# Side-chain recognition between a minibinder and a helix-turn-helix regulator

The target is a helix-turn-helix transcriptional regulator from Bacillota, or possibly one domain of it.

Target sequence: MKRLRLIKARKSRGWTQAQTADKLGITPSFYGMIEQGARNPRLPLALAMEALFGLPASELFPDLFFGNKPNVTLPSMGHDATDKHADALDATGTE

Starting minibinder sequence: EKYKIYIIEEESELEAQSAQFNIFLELRKKGFKILKVYDIGDADIMQLDPKDVNKNYDYVYLIRIGNKVFIFFVSKKDEKEVLKIIKKILQ

Predicted structure:
Amino acid sequence: MKRLRLIKARKSRGWTQAQTADKLGITPSFYGMIEQGARNPRLPLALAMEALFGLPASELFPDLFFGNKPNVTLPSMGHDATDKHADALDATGTE
Amino acid sequence: EKYKIYIIEEESELEAQSAQFNIFLELRKKGFKILKVYDIGDADIMQLDPKDVNKNYDYVYLIRIGNKVFIFFVSKKDEKEVLKIIKKILQ
């Protein structure tokens, strides 16, 4: 699936795929495949693309966020915020 | 006090990648700061600083391998043990 918002963001800056790939440290062929949805950026690249375009990854790669919704609430407040597959192993840790 | 490990299993690698991104976005919104982001083989790894949000831990490791996402909350004293576990998971 073509990533139309990503393509528009590049074109609005007047960049070619090759120029954009160079700014990201990847090949133009790989960048072009990302725009076409044939390849997905790994996490470091996805974050670099957020920074480069000033747009959230959810807008740049909407196909990566489709259908996977917030059943991933974290226990960041010191409570175990239940995720169906989350497993708390703190009793097995080493002091 | 001790480290904590959370394991999230999705139906596919794509869904796990999406889950990892969504977890990261929620952590960033809450005030966690990115320390490192890298990949090793098929694993995508992010290390975060909990800052003031969770003072019991010094680091969070947010890791995706295949269709699974792992979240480690760890203090400096336990980091060696957690890194050993992470290395085993990466195999």

All structures and outcomes here are computed predictions, and none rests on an experiment.

## The first strand and other peripheral contacts

The first variant changes E to I at position 9 of the binder. Following this edit, the complex is predicted to be about as stable as with the template, meaning the best design so far, here the starting one. On the binder's first strand, E9 only grazes target H85. Isoleucine keeps no lasting contact with the target, and the binding pose shifts. The acidic group appears to contribute little in this setting, and the template stays unchanged.

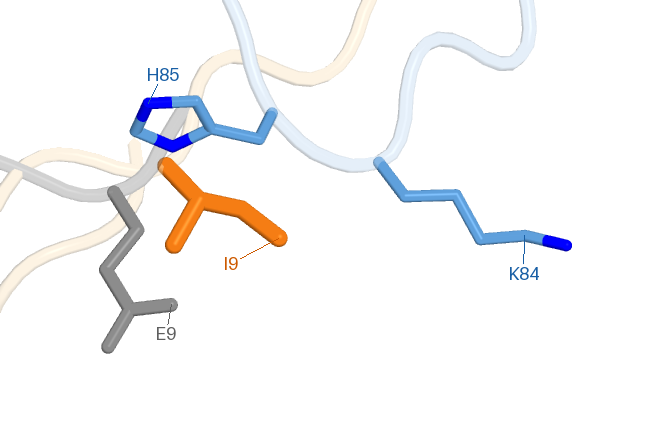
E to I at position 9 beside target K84 and H85, with the old side chain gray, the new one orange and target residues blue. The close-ups each come from a single predicted structure, whose polar contacts are dashed; some don't hold up in repeat predictions, and the text doesn't count them.

The next variant, Q to K at position 17, is judged a loss in predicted binding. Q17 lies in the binder's first helix and just reaches target N40, whereas with lysine the binder cannot be placed reliably on the target. So faint a contact hardly explains the loss, though the site may be unsuited to a longer, positively charged side chain. Glutamine stays.

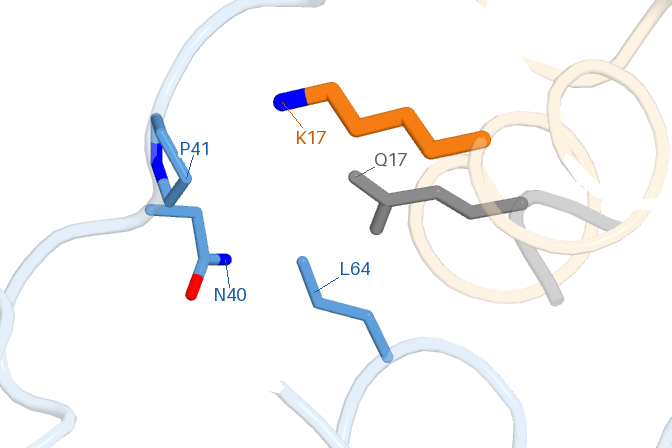
Q to K at position 17, with target N40, P41 and L64.

Changing F to L at position 32 is classed as neutral for predicted affinity. In this binder loop, phenylalanine has no steady partner on the target, while leucine brushes target M77. Elsewhere, binder Y6 gains packing against target A81. These additions bring no clear advantage, and the edit is not kept.

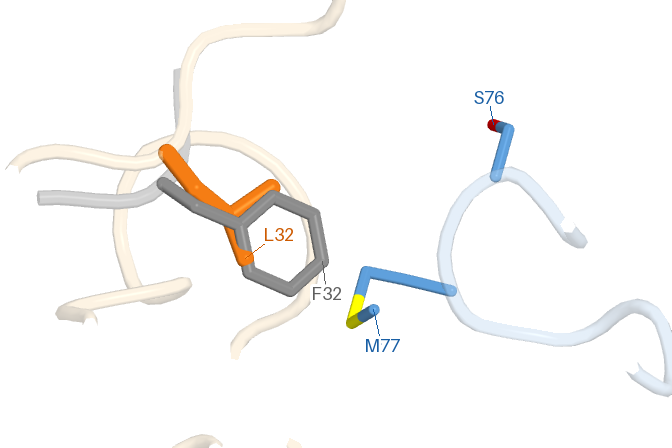
F to L at position 32, with target S76 and M77.

With I changed to L at position 7, the binder is expected to be on par with the template. I7, on the first strand, lightly touches target H85, A86 and D87, and leucine makes similarly faint contact with target L89. Moving the branch point of the side chain seems to matter little where the fit is so loose, and isoleucine remains.

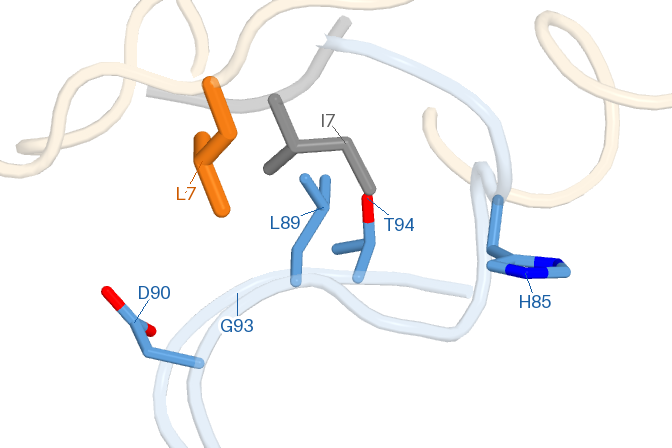
I to L at position 7, with target H85, L89 and D90.

## The second strand against the target helix

Following the edit of V to W at position 37, the modelled complex is less stable. V37, on the binder's second strand, rests against L43, P44 and L47, a nonpolar patch on a target helix. The tryptophan variant has no dependable pose. Both side chains are hydrophobic, so the likely difficulty is size: a space that suits compact valine may not admit an indole ring. The template keeps valine.

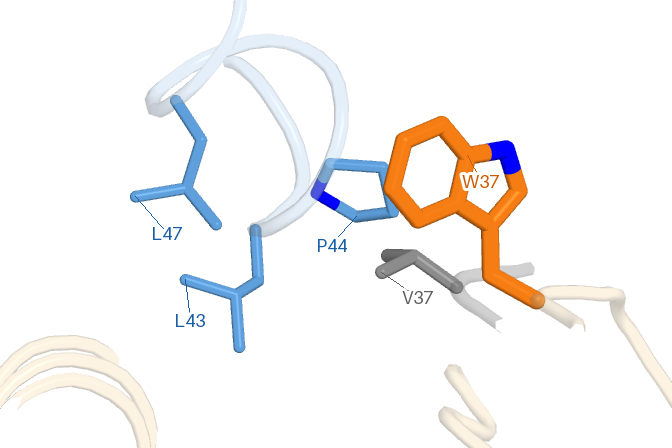
V to W at position 37, with target L43, P44 and L47.

## Along the target's C-terminal tail

For E to V at position 15, the computed verdict is neutral. Glutamate in the binder's first helix skims target N68, and valine does the same. Exchanging a charged group for a small nonpolar one without effect suggests that this position lies at the margin of the interface. The edit is set aside.

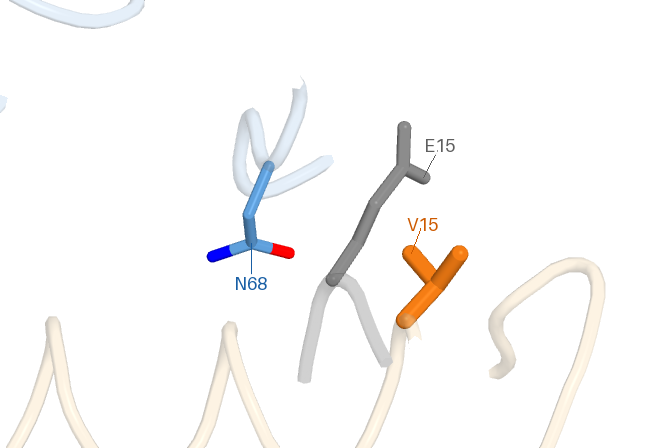
E to V at position 15, with target N68.

The edit of I to L at position 5 is predicted to be affinity-neutral. On the first strand, I5 packs against target L89, whereas leucine only grazes target L89 and D90. The looser contact carries no evident cost, so exact shape matching here is probably a minor part of recognition. Isoleucine is retained.

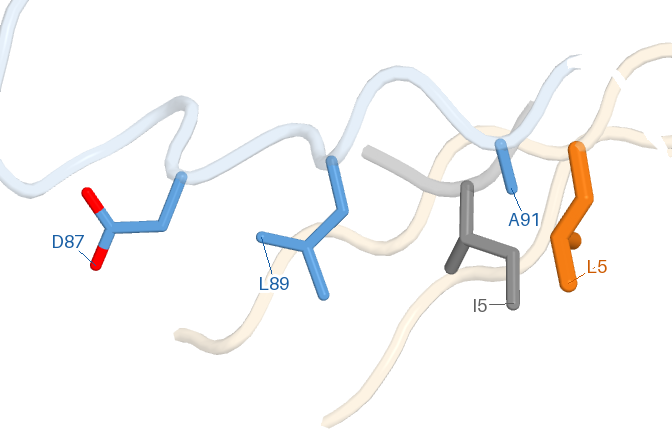
I to L at position 5, with target D87, L89 and A91.

A variant with E changed to P at position 81 is expected to bind about as well as the template. E81, in the binder's second helix, barely reaches target T94, and proline barely reaches target E95. Proline lacks the backbone amide hydrogen and often disturbs helices, yet here it appears to be tolerated. It is not carried forward.

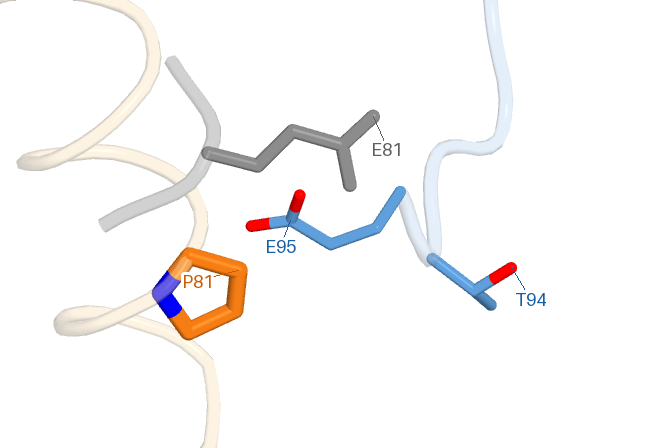
E to P at position 81, with target T94 and E95.

## The target-facing side of the first helix

After Q is changed to H at position 17, the complex is predicted to be less stable. Glutamine's slight contact with target N40 gives way to an uncertain pose, as it does with lysine. Histidine is usually uncharged, so positive charge alone is unlikely to explain both results. The site may instead prefer the shape and hydrogen-bonding pattern of a flexible amide, and Q17 stays.

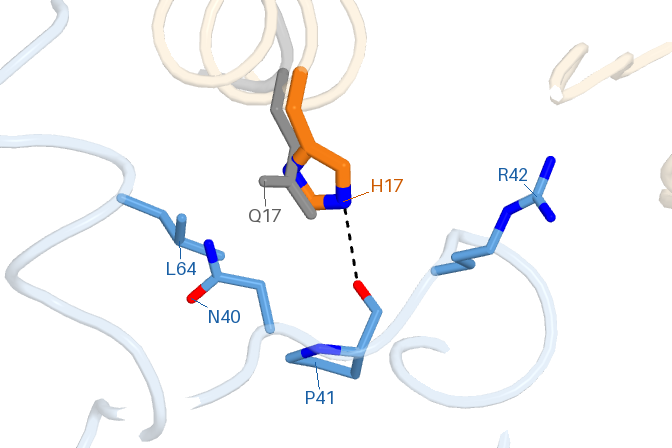
Q to H at position 17, with target N40, P41, R42 and L64.

The verdict on F to D at position 21 is a large loss in predicted binding. The ring of binder F21 nestles against target L43, A46 and F65, and with aspartate no convincing binding arrangement emerges. The edit removes a broad hydrophobic surface and offers a carboxylate to nonpolar neighbours, which probably cannot repay the cost of stripping away its water. The template retains phenylalanine.

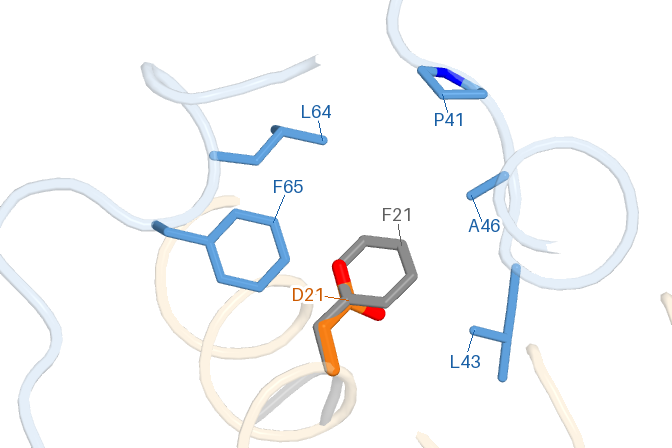
F to D at position 21, with the variant laid onto the earlier design's pose beside target L43, A46, L64 and F65.

Changing S to Y at position 18 is classed as strongly enhancing predicted affinity. Serine hydrogen-bonds to the backbone of target L64 and lies against target N68. Tyrosine gives up that hydrogen bond and packs against both residues, and its broad ring plausibly covers surface that serine cannot reach.

Other contacts appear as well. Binder E10 forms a salt bridge with target K84, binder N22 hydrogen-bonds to the backbone of target F65, and binder F24 packs against the same F65. The benefit may therefore come partly from better seating of the whole binder. This variant becomes the template.

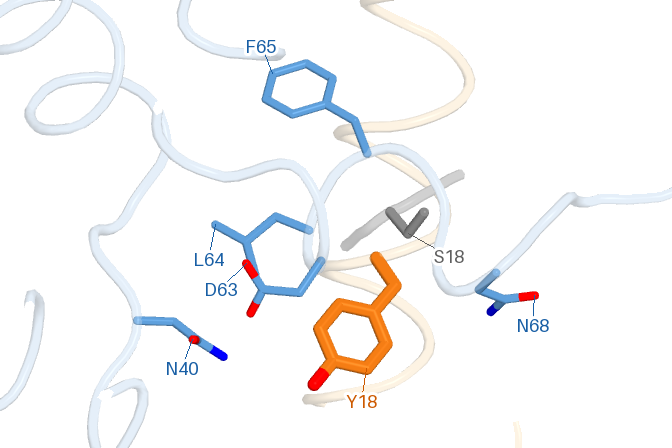
S to Y at position 18, with target D63, L64, F65 and N68.

## The loop before the fourth strand

With N changed to Y at position 56, the variant is expected to be a poorer binder than the new template. Neither side chain holds a steady contact with the target from this loop. Nearby, binder N54 gains packing against target M77, but the salt bridge from binder E10 to target K84 disappears, and binder F24 and L25 lose contact with target F65 and F66, respectively. The effect seems indirect, since the contacts at position 56 do not explain it. The edit is dropped.

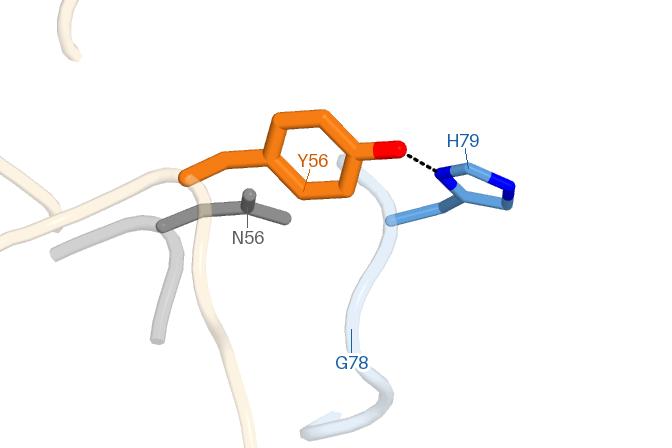
N to Y at position 56, with target G78 and H79.

## The first helix opposite target L64 and F65

Following the edit of N to V at position 22, the modelled complex is less stable. In the template, N22 hydrogen-bonds to the backbone of target F65 and fits against target N68, K69 and P70. Valine has no polar side-chain group and only brushes target L64, F65 and V72.

The pose shifts, bringing binder D44 against target P44. Meanwhile, binder Q17 loses a hydrogen bond to the backbone of target P41, and binder F32 and V37 part from target S76 and L43, respectively. The asparagine amide probably helps hold the helix in register with the target, and it stays.

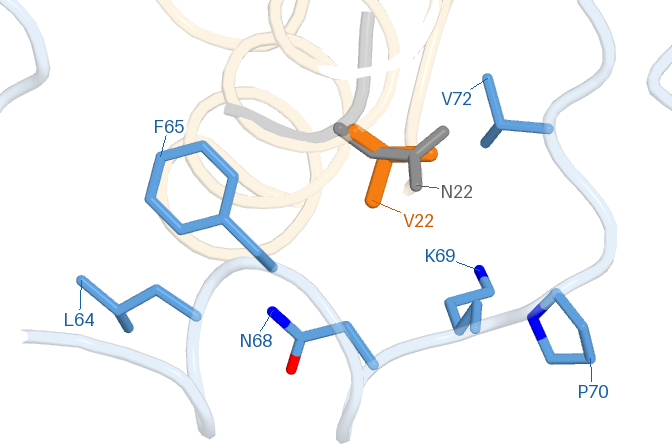
N to V at position 22, with target F65, N68, K69, P70 and V72.

Changing Y to V at position 18 is judged a large loss in predicted binding. Valine still packs against target L64 and N68, so the local partners alone do not explain the result. Elsewhere, binder F21 trades target L64 for target A57, binder E10 loses its salt bridge to target K84, and binder Q17 loses its hydrogen bond to target P41. Since both serine and valine fare far worse than tyrosine, reach and ring surface seem to matter more than hydrophobicity alone. Tyrosine is retained.

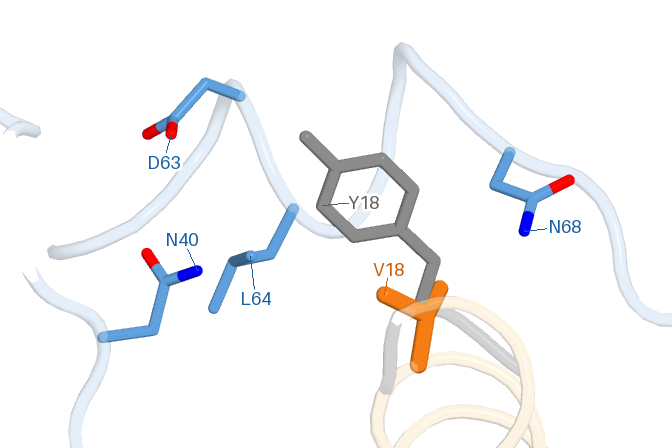
Y to V at position 18, with target N40, D63, L64 and N68.

The edit of L to W at position 25 is predicted to be strongly affinity-reducing. Leucine sits against target S58, F65 and F66, while tryptophan meets target E50, A57 and F65. Binder L27 gains contact with target L74, but binder F24 and F32 lose their packing against target F65 and S76, respectively. A backbone hydrogen bond between binder I7 and target D87 also disappears. The bulky indole may be accommodated only by disturbing the fit elsewhere, and the edit is not kept.

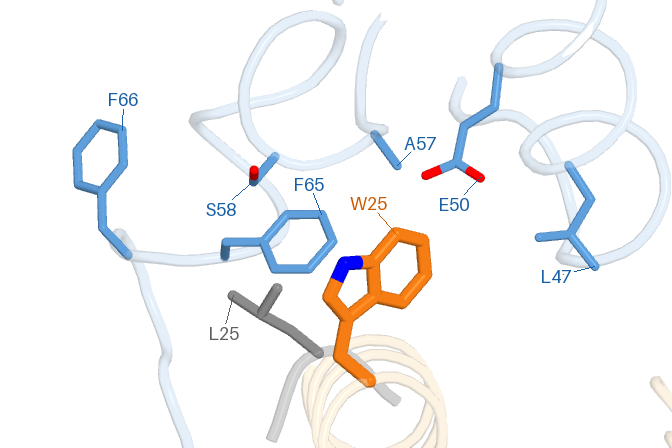
L to W at position 25, with target E50, A57, S58, F65 and F66.

With L changed to K at position 25, the variant is expected to be a better binder than the template. Lysine keeps the packing against target S58 and F65, though not F66. Binder N22 now packs against target F65 instead of hydrogen-bonding to its backbone, and binder M46 gains contact with target L47. Binder Y18 loses its packing against target N68, as does binder F24 against target F65.

These exchanges do not clearly explain the gain, and the lysine forms no salt bridge with the target. One possibility is that its slender, flexible chain supplies nonpolar contact with less crowding than leucine or tryptophan, while its charged tip stays in water. This variant becomes the template.

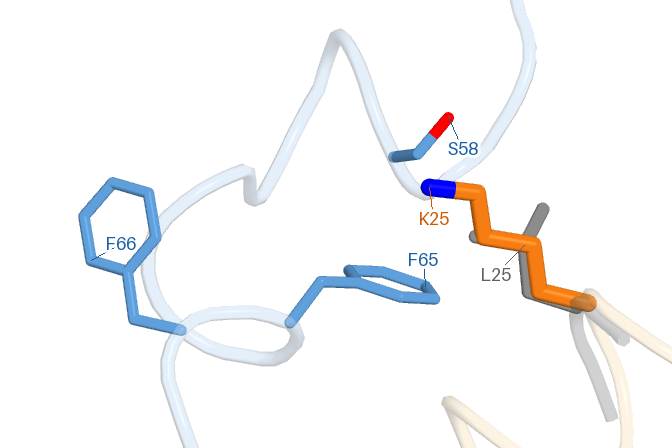
L to K at position 25, with target S58, F65 and F66.

## The interface as a whole

The best design carries S to Y at position 18 and L to K at position 25. It is predicted to bind far better than the starting design, and its interface is modelled with confidence.

Final minibinder sequence: EKYKIYIIEEESELEAQYAQFNIFKELRKKGFKILKVYDIGDADIMQLDPKDVNKNYDYVYLIRIGNKVFIFFVSKKDEKEVLKIIKKILQ

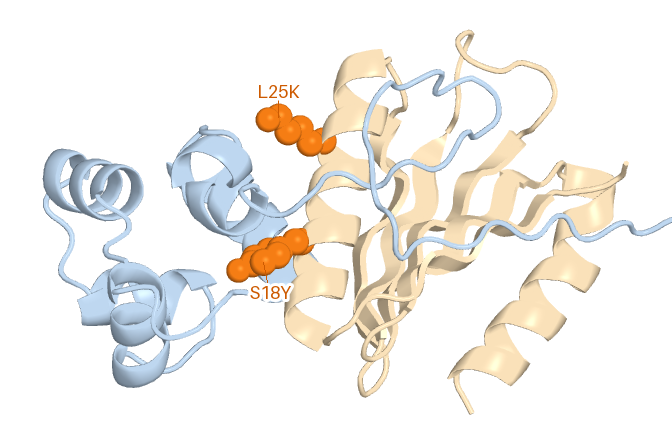
The whole final complex, with the target pale blue, the binder pale orange and the side chains that differ from the start as orange spheres.

The predictions favor a binder helix that covers the target's nonpolar surface around L43, A46, L64 and F65. On the binder, this calls for a large hydrophobic side chain such as phenylalanine at position 21, tyrosine rather than a small residue at 18, and flexible lysine at 25. Amides are preferred to the replacements tried at 17 and 22, with Q17 hydrogen-bonding to the backbone of target P41 and N22 lying against target F65. Beside the helix, compact valine at 37 suits target L43, P44 and L47.

Polar contacts surround this core, although no variant tests them directly. Binder R28 and D44 form salt bridges with target E50 and R42, respectively, and the binder backbone at positions 41 to 43 also hydrogen-bonds to target R42. The edits at binder positions 5, 7, 9, 15, 32 and 81 make little difference. The predictions argue against aspartate at 21, tryptophan at 25 or 37, valine at 18 or 22, lysine or histidine at 17, and tyrosine at the outlying position 56.